# A helical minibinder on an archaeal acylphosphatase

The surface this binder covers on its target, an archaeal acylphosphatase, is formed by a loop, the helix that follows it, a neighbouring loop and the tip of the C-terminus.

Target sequence: MKRVHIFISGIVQGVFFRSNIKEKANKLNLKGFVKNLPNGKVEAIFEGKEENINEILKFCKKGPSGANIKDVEIKEGKVNNEFNSFEVRY

Starting binder, 91 residues: SKRREMLELMLRIAEYYLRTGKVSTELLEEFYDEEYGKYLDDEEREIYDNMKVIMQPFYKKGGKLSPEERKIYRKTMKKVEKKLKKRLEED

Computed backbone of the complex, before any changes:
């Protein structure tokens, strides 16, 4: 079990990124959240199996069709079982 | 219904944007009415929220999209149009 906290920059809002992340996270049995920040970045936390976190990070670095990903900042942390599901926050 | 009215407004905005690259000032003011969000379900709110990001430069005086933003947001608006048409047919 692994936990990551990420910030994605670029043209990453207004491209259905959050819903694509939620769909992928659910398929990978990951918990956490994703939200748009006022500064234009996308913030997410993922908790789950390391191999599935590695897979969703690859997706986040590529982005959905049409997004422009400038950077993905990744901060690793301890699993604390904070989440029961994966949510889009507004 | 208010929900259907909002979905139809969103579709009109998306279609005009895809045809012209522009947004009607009148429709934009109605689009940013804070009361409409309460009538939409979660998927429809996601569509609305993505449109808000795209439309924000047009809502602000002097806003413009960069060439890259125009390409990216045109793709988003095509998805928006498709999703809204499906939602309206199901209603």
């Amino acid at each position: 079990m692994k936990r990551v906290h990420i910030f994605i920059s670029g043209i990453v809002q207004g491209v259905f990124f959050r819903s694509n992340i939620k769909e992928k996270a659910n398929k990978l049995n990951l918990k956490g959240f994703v939200k748009n920040l006022p500064n234009g970045k996308v913030e997410a936390i993922f908790e789950g199996k390391e191999e599935n976190i590695n897979e969703i990070l690859k997706f986040c670095k590529k982005g959905p069709s049409g997004a422009n990903i400038k950077d993905v900042e990744i901060k690793e942390g301890k699993v604390n079982n904070e989440f029961n599901s994966f949510e889009v926050r507004y | 219904s208010k929900r259907r009215e909002m979905l139809e407004l969103m579709l009109r905005i998306a279609e005009y944007y895809l045809r012209t690259g522009k947004v009607s000032t009148e429709l934009l003011e109605e689009f940013y009415d804070e009361e409409y969000g309460k009538y939409l379900d979660d998927e429809e709110r996601e569509i609305y929220d993505n449109m808000k990001v795209i439309m924000q430069p047009f809502y602000k005086k002097g806003g413009k999209l960069s060439p890259e933003e125009r390409k990216i947001y045109r793709k988003t608006m095509k998805k928006v149009e498709k999703k809204l048409k499906k939602r309206l047919e199901e209603d």

The binder's helices 4 and 5 make the contacts, many of them with the target loop running from I11 to F16. Every structure and binding outcome here is predicted by computation, and none is measured. Each trial makes substitutions in the parent sequence, meaning the best design so far, and is judged against it.

## Trial 1: E46A, I47V, I54S

After E46A, I47V and I54S, the binder is predicted to hold the target far more loosely than the parent sequence does. No reliable complex emerges. In the parent, helix 4's E46 lies against target F16 and S19 and hydrogen-bonds to S19, while I47 and I54 only graze target F16 and G14. Alanine cannot make those side-chain bonds, so E46A is the likeliest cause, though it is not tested alone.

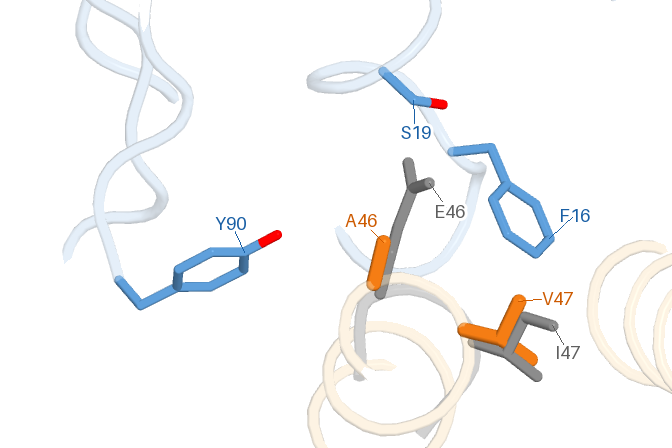
E46A and I47V laid onto the parent's pose near target F16, S19 and Y90, with old side chains gray, new ones orange and target residues blue. In every panel, a dashed line is a polar contact in that particular model; a bond that most other predictions lack is treated as absent in the text.

## Trial 2: K79V, V80W

Bearing K79V and V80W, the binder is predicted to bind much less strongly. Both original helix 5 residues rest on target F16, whereas the variant has no dependable placement. Valine lacks lysine's reach and tryptophan needs far more room than valine, so either could spoil the fit around the ring.

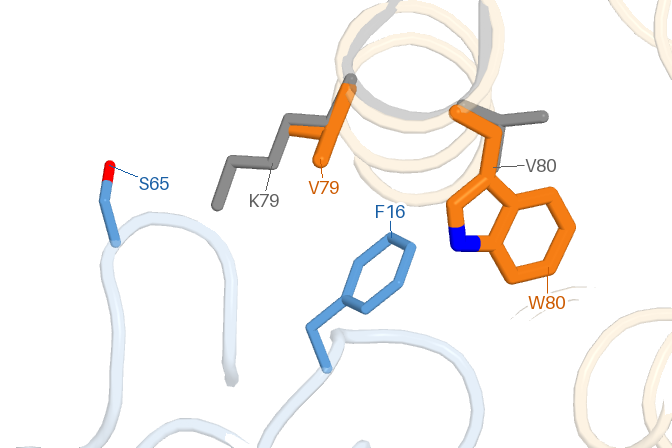
K79V and V80W laid onto the parent's pose, with target F16 and S65.

## Trial 3: I72A, T76S

One would expect the I72A, T76S variant to bind more tightly than the parent sequence. On helix 5, I72 presses against target I11 and G66, which alanine only skims. Serine keeps T76's hydrogen bond to the target G14 backbone with less packing, and binder K75 gains a hydrogen bond to target S65. Smaller side chains may let the helix sit more comfortably against the loops. Both substitutions are carried forward.

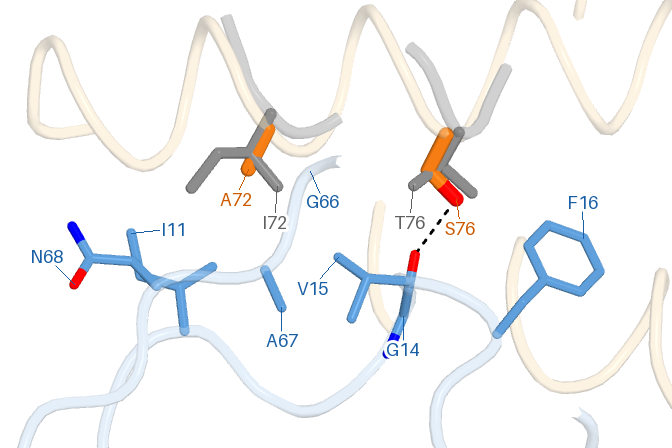
I72A and T76S beside target I11, G14, V15, F16 and G66.

## Trial 4: V53T, K83I

In predicted binding, the V53T, K83I variant is impaired. Threonine on helix 4 still meets target Q13 and G14, and isoleucine on helix 5 still meets target F16. Elsewhere, binder N50 loses its hydrogen bonds to the target backbone and K79 its bond to target S65, although other contacts form. Burying a hydroxyl in place of valine's methyl may be costly, but the contacts do not settle the cause.

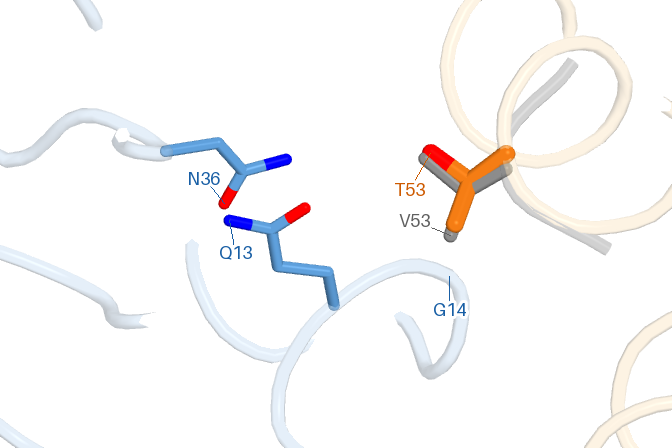
V53T with target Q13, G14 and N36.

## Trial 5: D49Q, N50F

The predicted consequence of D49Q and N50F is greatly weakened binding. In the parent's helix 4, D49 touches target Y90, and N50 lies on target G14 and F16 while hydrogen-bonding to the V15 and F16 backbone. The variant cannot be placed with confidence. A phenyl ring plausibly suits this exposed backbone poorly, and the lost charge at 49 may add to the cost.

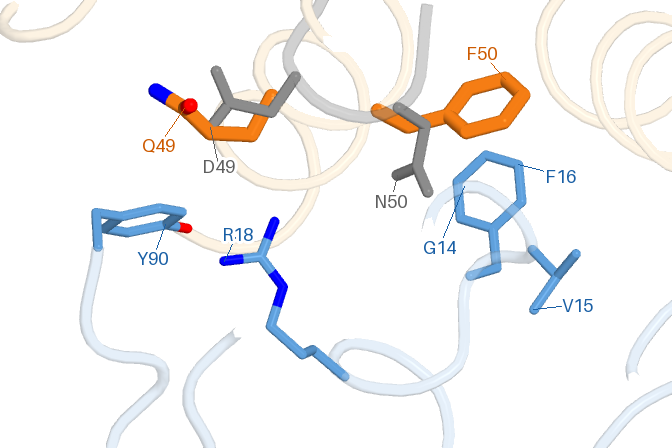
D49Q and N50F near target G14, V15, F16, R18 and Y90.

## Trial 6: D49E, A72P, Y73F

After D49E, A72P and Y73F, the modelled hold on the target is far looser than the parent's. Glutamate keeps the contact with target Y90, while proline and phenylalanine turn glancing contacts into packing on target I11 and G14, respectively. Binder E46, however, leaves target F16 and loses a hydrogen bond to S19, engaging R18 and Y90 instead. Proline lacks a backbone NH and may distort helix 5, though its effect is not isolated.

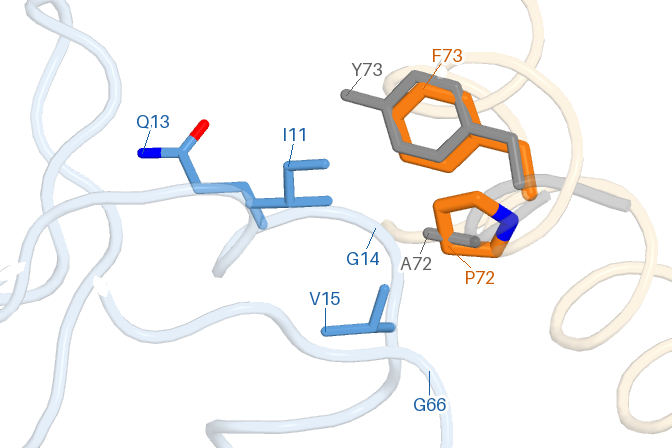
A72P and Y73F beside target I11, Q13, G14, V15 and G66.

## Trial 7: N50M, E68V, Y73L

Bearing N50M, E68V and Y73L, the binder is expected to bind far less strongly. No convincing complex is found. The binder's E68 and Y73, on helix 5, only brush the target around I11, so suspicion falls mainly on position 50. Like phenylalanine, methionine offers no good hydrogen-bonding partner to the target's V15 and F16 backbone.

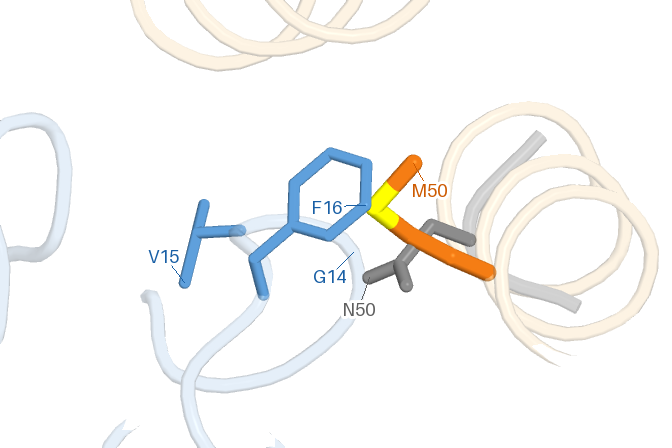
N50M laid onto the parent's pose, with target G14, V15 and F16.

## Trial 8: I47K, I54R, E68D

One would expect the I47K, I54R, E68D variant to bind much more weakly than the parent sequence. The original residues make only faint contact, with target F16, G14 and I11 respectively, yet the variant's placement is unreliable. Long, charged side chains replacing helix 4's isoleucines might crowd the loop or unsettle the binder's own packing.

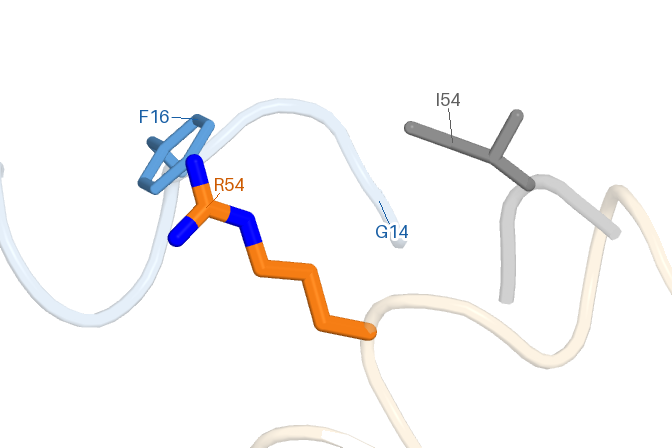
I54R laid onto the parent's pose, with target G14 and F16.

## Trial 9: D42E, F58Y

As for binding, the D42E, F58Y variant is predicted to be essentially unchanged. Neither helix 4 residue has a steady target contact in the parent. Glutamate, a methylene longer than aspartate, reaches target K22 to form a salt bridge, while tyrosine stays out of contact. Exposed ion pairs often yield little because water competes for both charges. Neither substitution is kept from this trial.

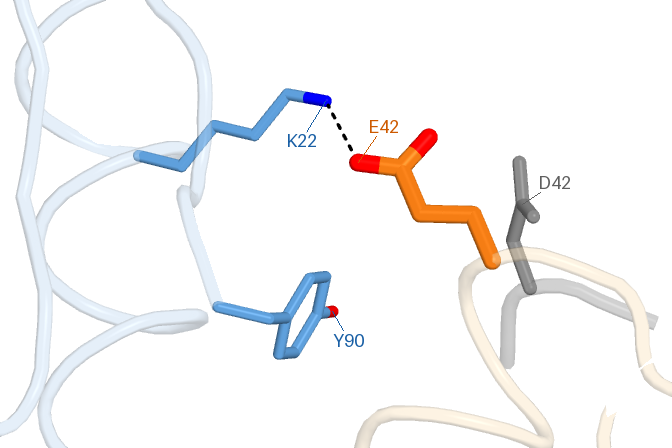
D42E with target K22 and Y90.

## Trial 10: L27G, V80S

The computed consequence of L27G and V80S is strengthened binding. Position 27 lies in a binder loop away from the target, and serine at 80 only grazes target F16, where valine packed. Binder I47 now settles on F16 and R45 on target Y90, suggesting a small shift in fit. Binder N50 loses its backbone hydrogen bonds, so these are apparently dispensable, and their loss in trial 4 need not explain that result. Both substitutions join the parent sequence.

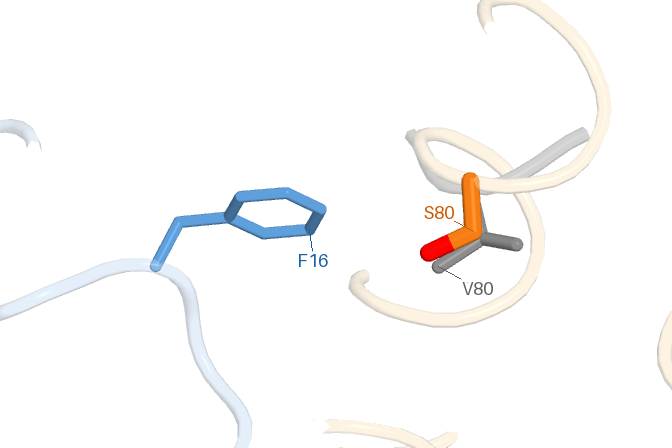
V80S beside target F16.

## Trial 11: E68S, S76L

After E68S and S76L, the binder is predicted to grip the target far more loosely than the parent does. Binder E68 is marginal to the interface, but S76 hydrogen-bonds to the target G14 backbone and, in this parent, rests on F16. The variant yields no trustworthy complex. Leucine lacks the hydroxyl shared by serine and threonine and is probably too bulky here.

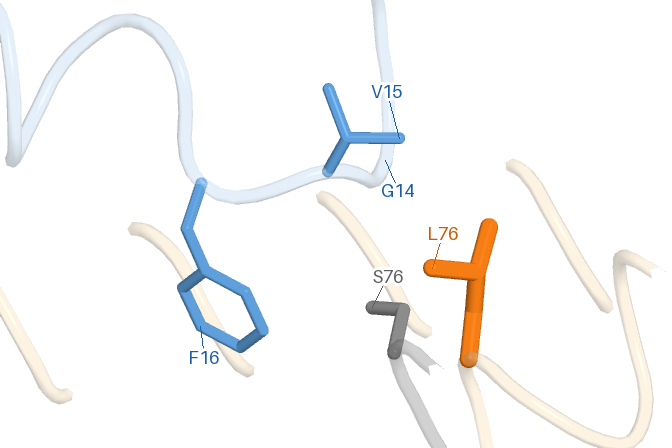
S76L against target G14, V15 and F16.

## Trial 12: R12K, M51R

Bearing R12K and M51R, the binder is predicted to bind with about the same strength. These positions, on helices 1 and 4, make no steady target contact before or after. Binder D42 picks up target V88 and Y90 while some packing elsewhere lapses, with no evident net effect. The parent sequence stays.

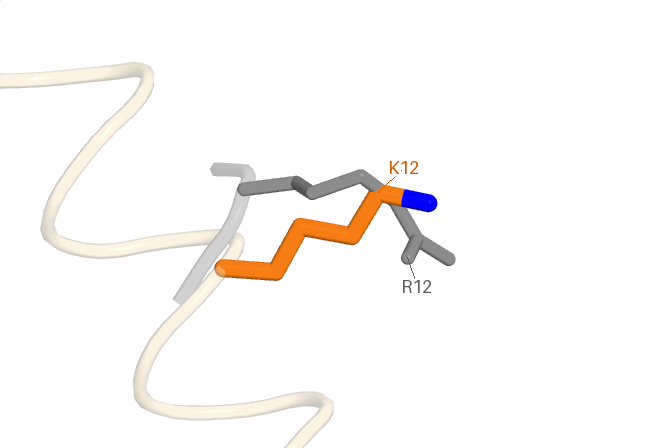
R12K on the binder, with no target residue close enough to draw.

## Trial 13: V53Y, S80T

One would expect the V53Y, S80T variant to bind more weakly than the parent. Tyrosine retains target Q13 but loses valine's contact with G14, and threonine, like serine, just brushes target F16. Binder R45 and D49 also come away from target Y90. Together with trial 4, this suggests that position 53 prefers a compact, nonpolar side chain, though neither trial changes it alone.

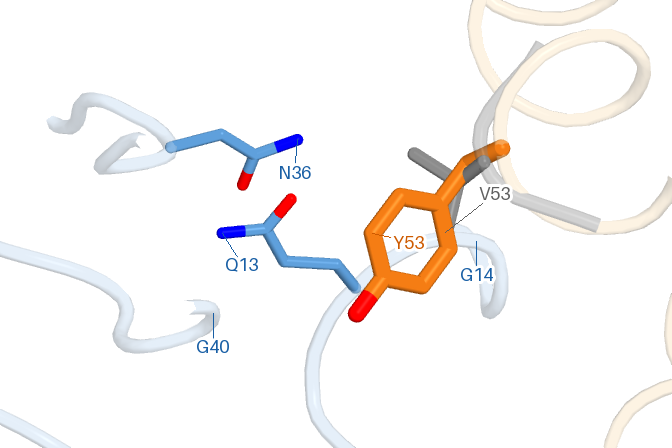
V53Y with target Q13, G14, N36 and G40.

## Trial 14: L9A, D42E, K83I

Predicted binding is improved in the L9A, D42E, K83I variant. Glutamate again forms a salt bridge with target K22, which aspartate hardly reaches. Isoleucine replaces lysine on target F16, a reasonable nonpolar match, and position 9 on helix 1 stays clear of the target. Since D42E and K83I each appeared earlier without a gain, their companions or the changed parent may matter. All three are carried forward.

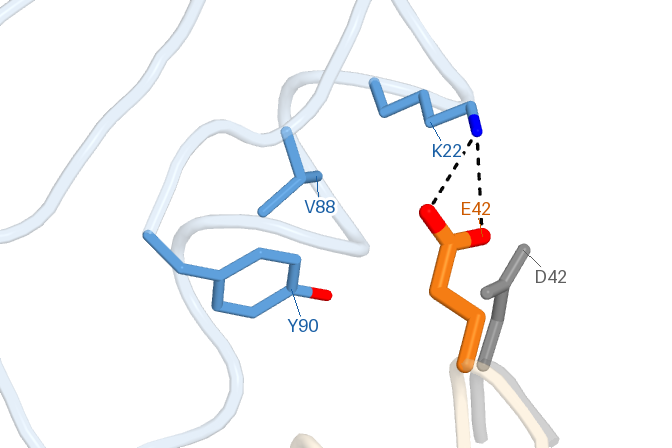
D42E near target K22, V88 and Y90.

## Trial 15: D49V, N50I, Y73S

The expected consequence of D49V, N50I and Y73S is sharply weakened binding. In this parent, D49 forms a salt bridge with target R18, N50 lies on target G14, and Y73 lightly touches target I11 and Q13. The variant has no credible placement. Valine cannot pair with arginine, and isoleucine again puts a larger, nonpolar group beside the loop backbone.

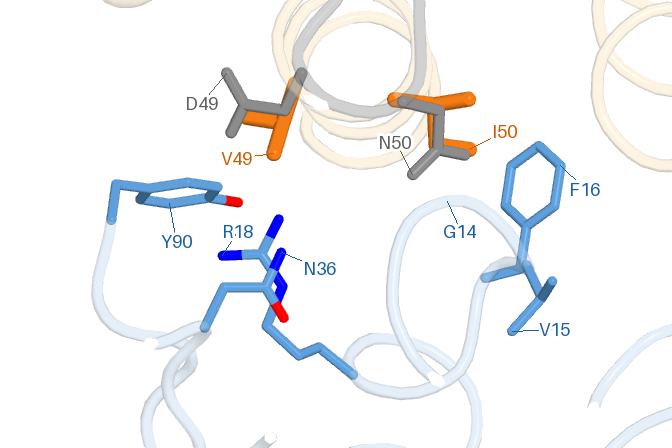
D49V and N50I near target G14, V15, F16, R18 and Y90.

## Trial 16: D33S, Y59K

After D33S and Y59K, the binder is predicted to hold the target more tightly than the parent does. Neither position, one in a loop and the other on helix 4, contacts the target steadily in either design. Binder Y73 now packs against target I11, but the contacts do not explain how, and an indirect effect through the fold is only a guess. Both substitutions are kept.

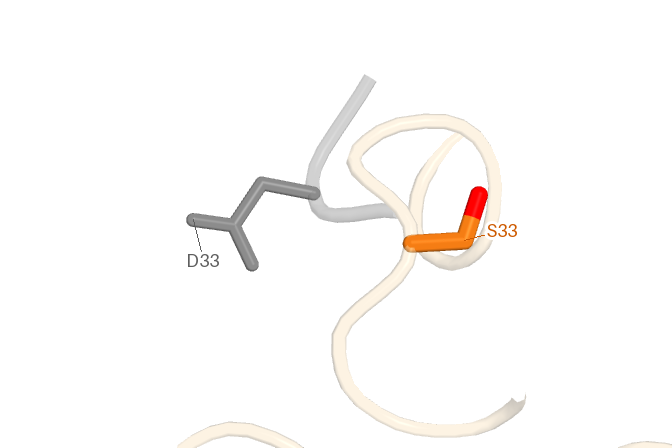
D33S with the earlier binder laid onto the new pose and no target residue close enough to draw.

## Trial 17: D49R, A72S, K79R

Bearing D49R, A72S and K79R, the binder is modelled as binding much less strongly. Arginine at 49 gives up the salt bridge with target R18 and lies on Y90 instead. Serine adds a hydrogen bond to the target G66 backbone, and arginine at 79 keeps lysine's contact with target F16. Binder E42, R45 and E46 each lose some packing. Reversing the charge beside R18 is a plausible cause.

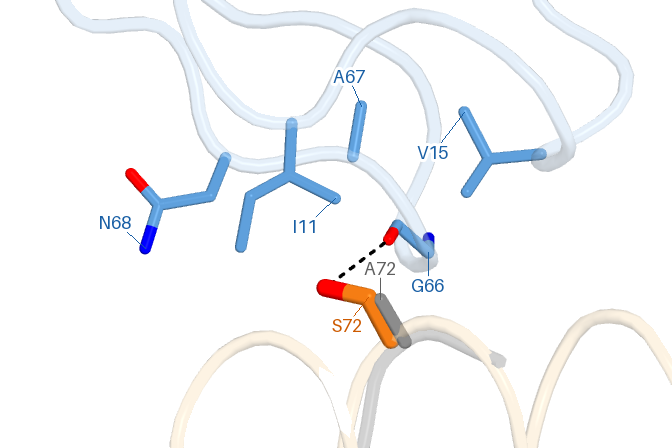
A72S with target I11, V15, G66, A67 and N68.

## Trial 18: A72S, S80A

One would expect the A72S, S80A variant to bind more weakly than the parent sequence. Serine at 72 again bonds to the target G66 backbone, and alanine at 80 grazes target F16 much as serine does. Binder K75 loses its hydrogen bond to target S65, and E42 its packing on target K22. The new bond may not repay these losses, although either substitution could be responsible.

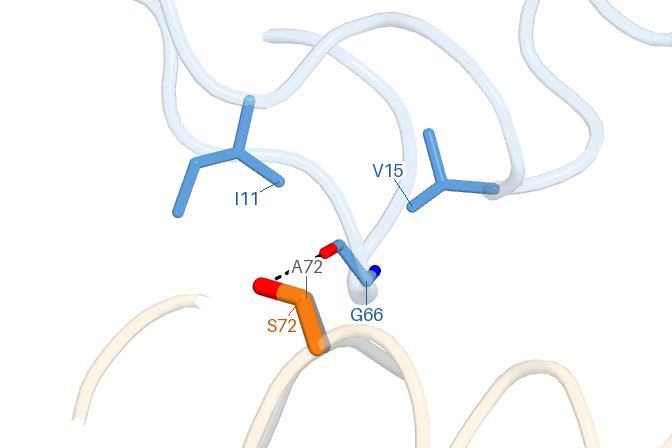
A72S beside target I11, V15 and G66.

## What this target wants from a binder

The best design comes from trial 16 and is predicted to bind far better than the start, with a confidently modelled interface. It carries L9A, L27G, D33S, D42E, Y59K, I72A, T76S, V80S and K83I.

Final sequence: SKRREMLEAMLRIAEYYLRTGKVSTEGLEEFYSEEYGKYLDEEEREIYDNMKVIMQPFKKKGGKLSPEERKAYRKSMKKSEKILKKRLEED

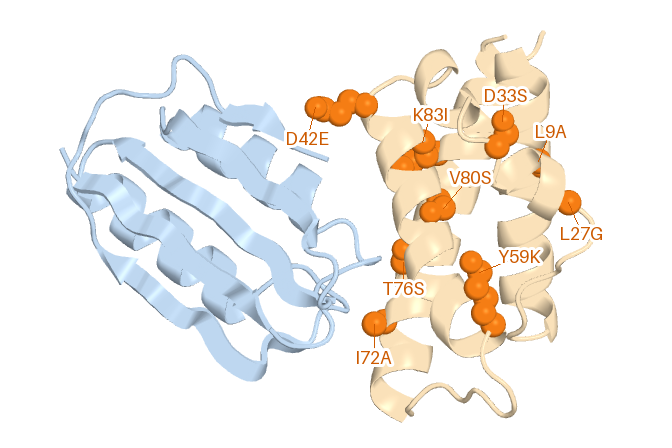
The final complex, with the target pale blue, the binder pale orange and side chains that differ from the start as orange spheres.

Because substitutions always came in groups, the preferences at individual positions are inferences. The predictions favor surrounding target F16 with nonpolar surface from binder I47, I83 and the stem of K79, with a small serine at 80. Against the loop around target G14, they favor compact residues: asparagine at 50, valine at 53 and serine at 76, whose hydroxyl bonds to the backbone. Binder E69 and Y73 cover target I11, with alanine preferred alongside them at 72.

Along the target's helix, the predictions favor acids, with binder E46 hydrogen-bonding to S19, D49 pairing with R18 and E42 pairing with K22. At the edges, binder R45 rests on target Y90 and K75 bonds to target S65.

They disfavor bulky side chains at binder positions 53, 76 and 80, hydrophobic residues at 50, proline or serine at 72, loss of the acid at 46 or 49, and positive charges at 47 and 54. An added contact does not by itself improve predicted binding, and a close, uncrowded fit to the target's loop appears to matter more.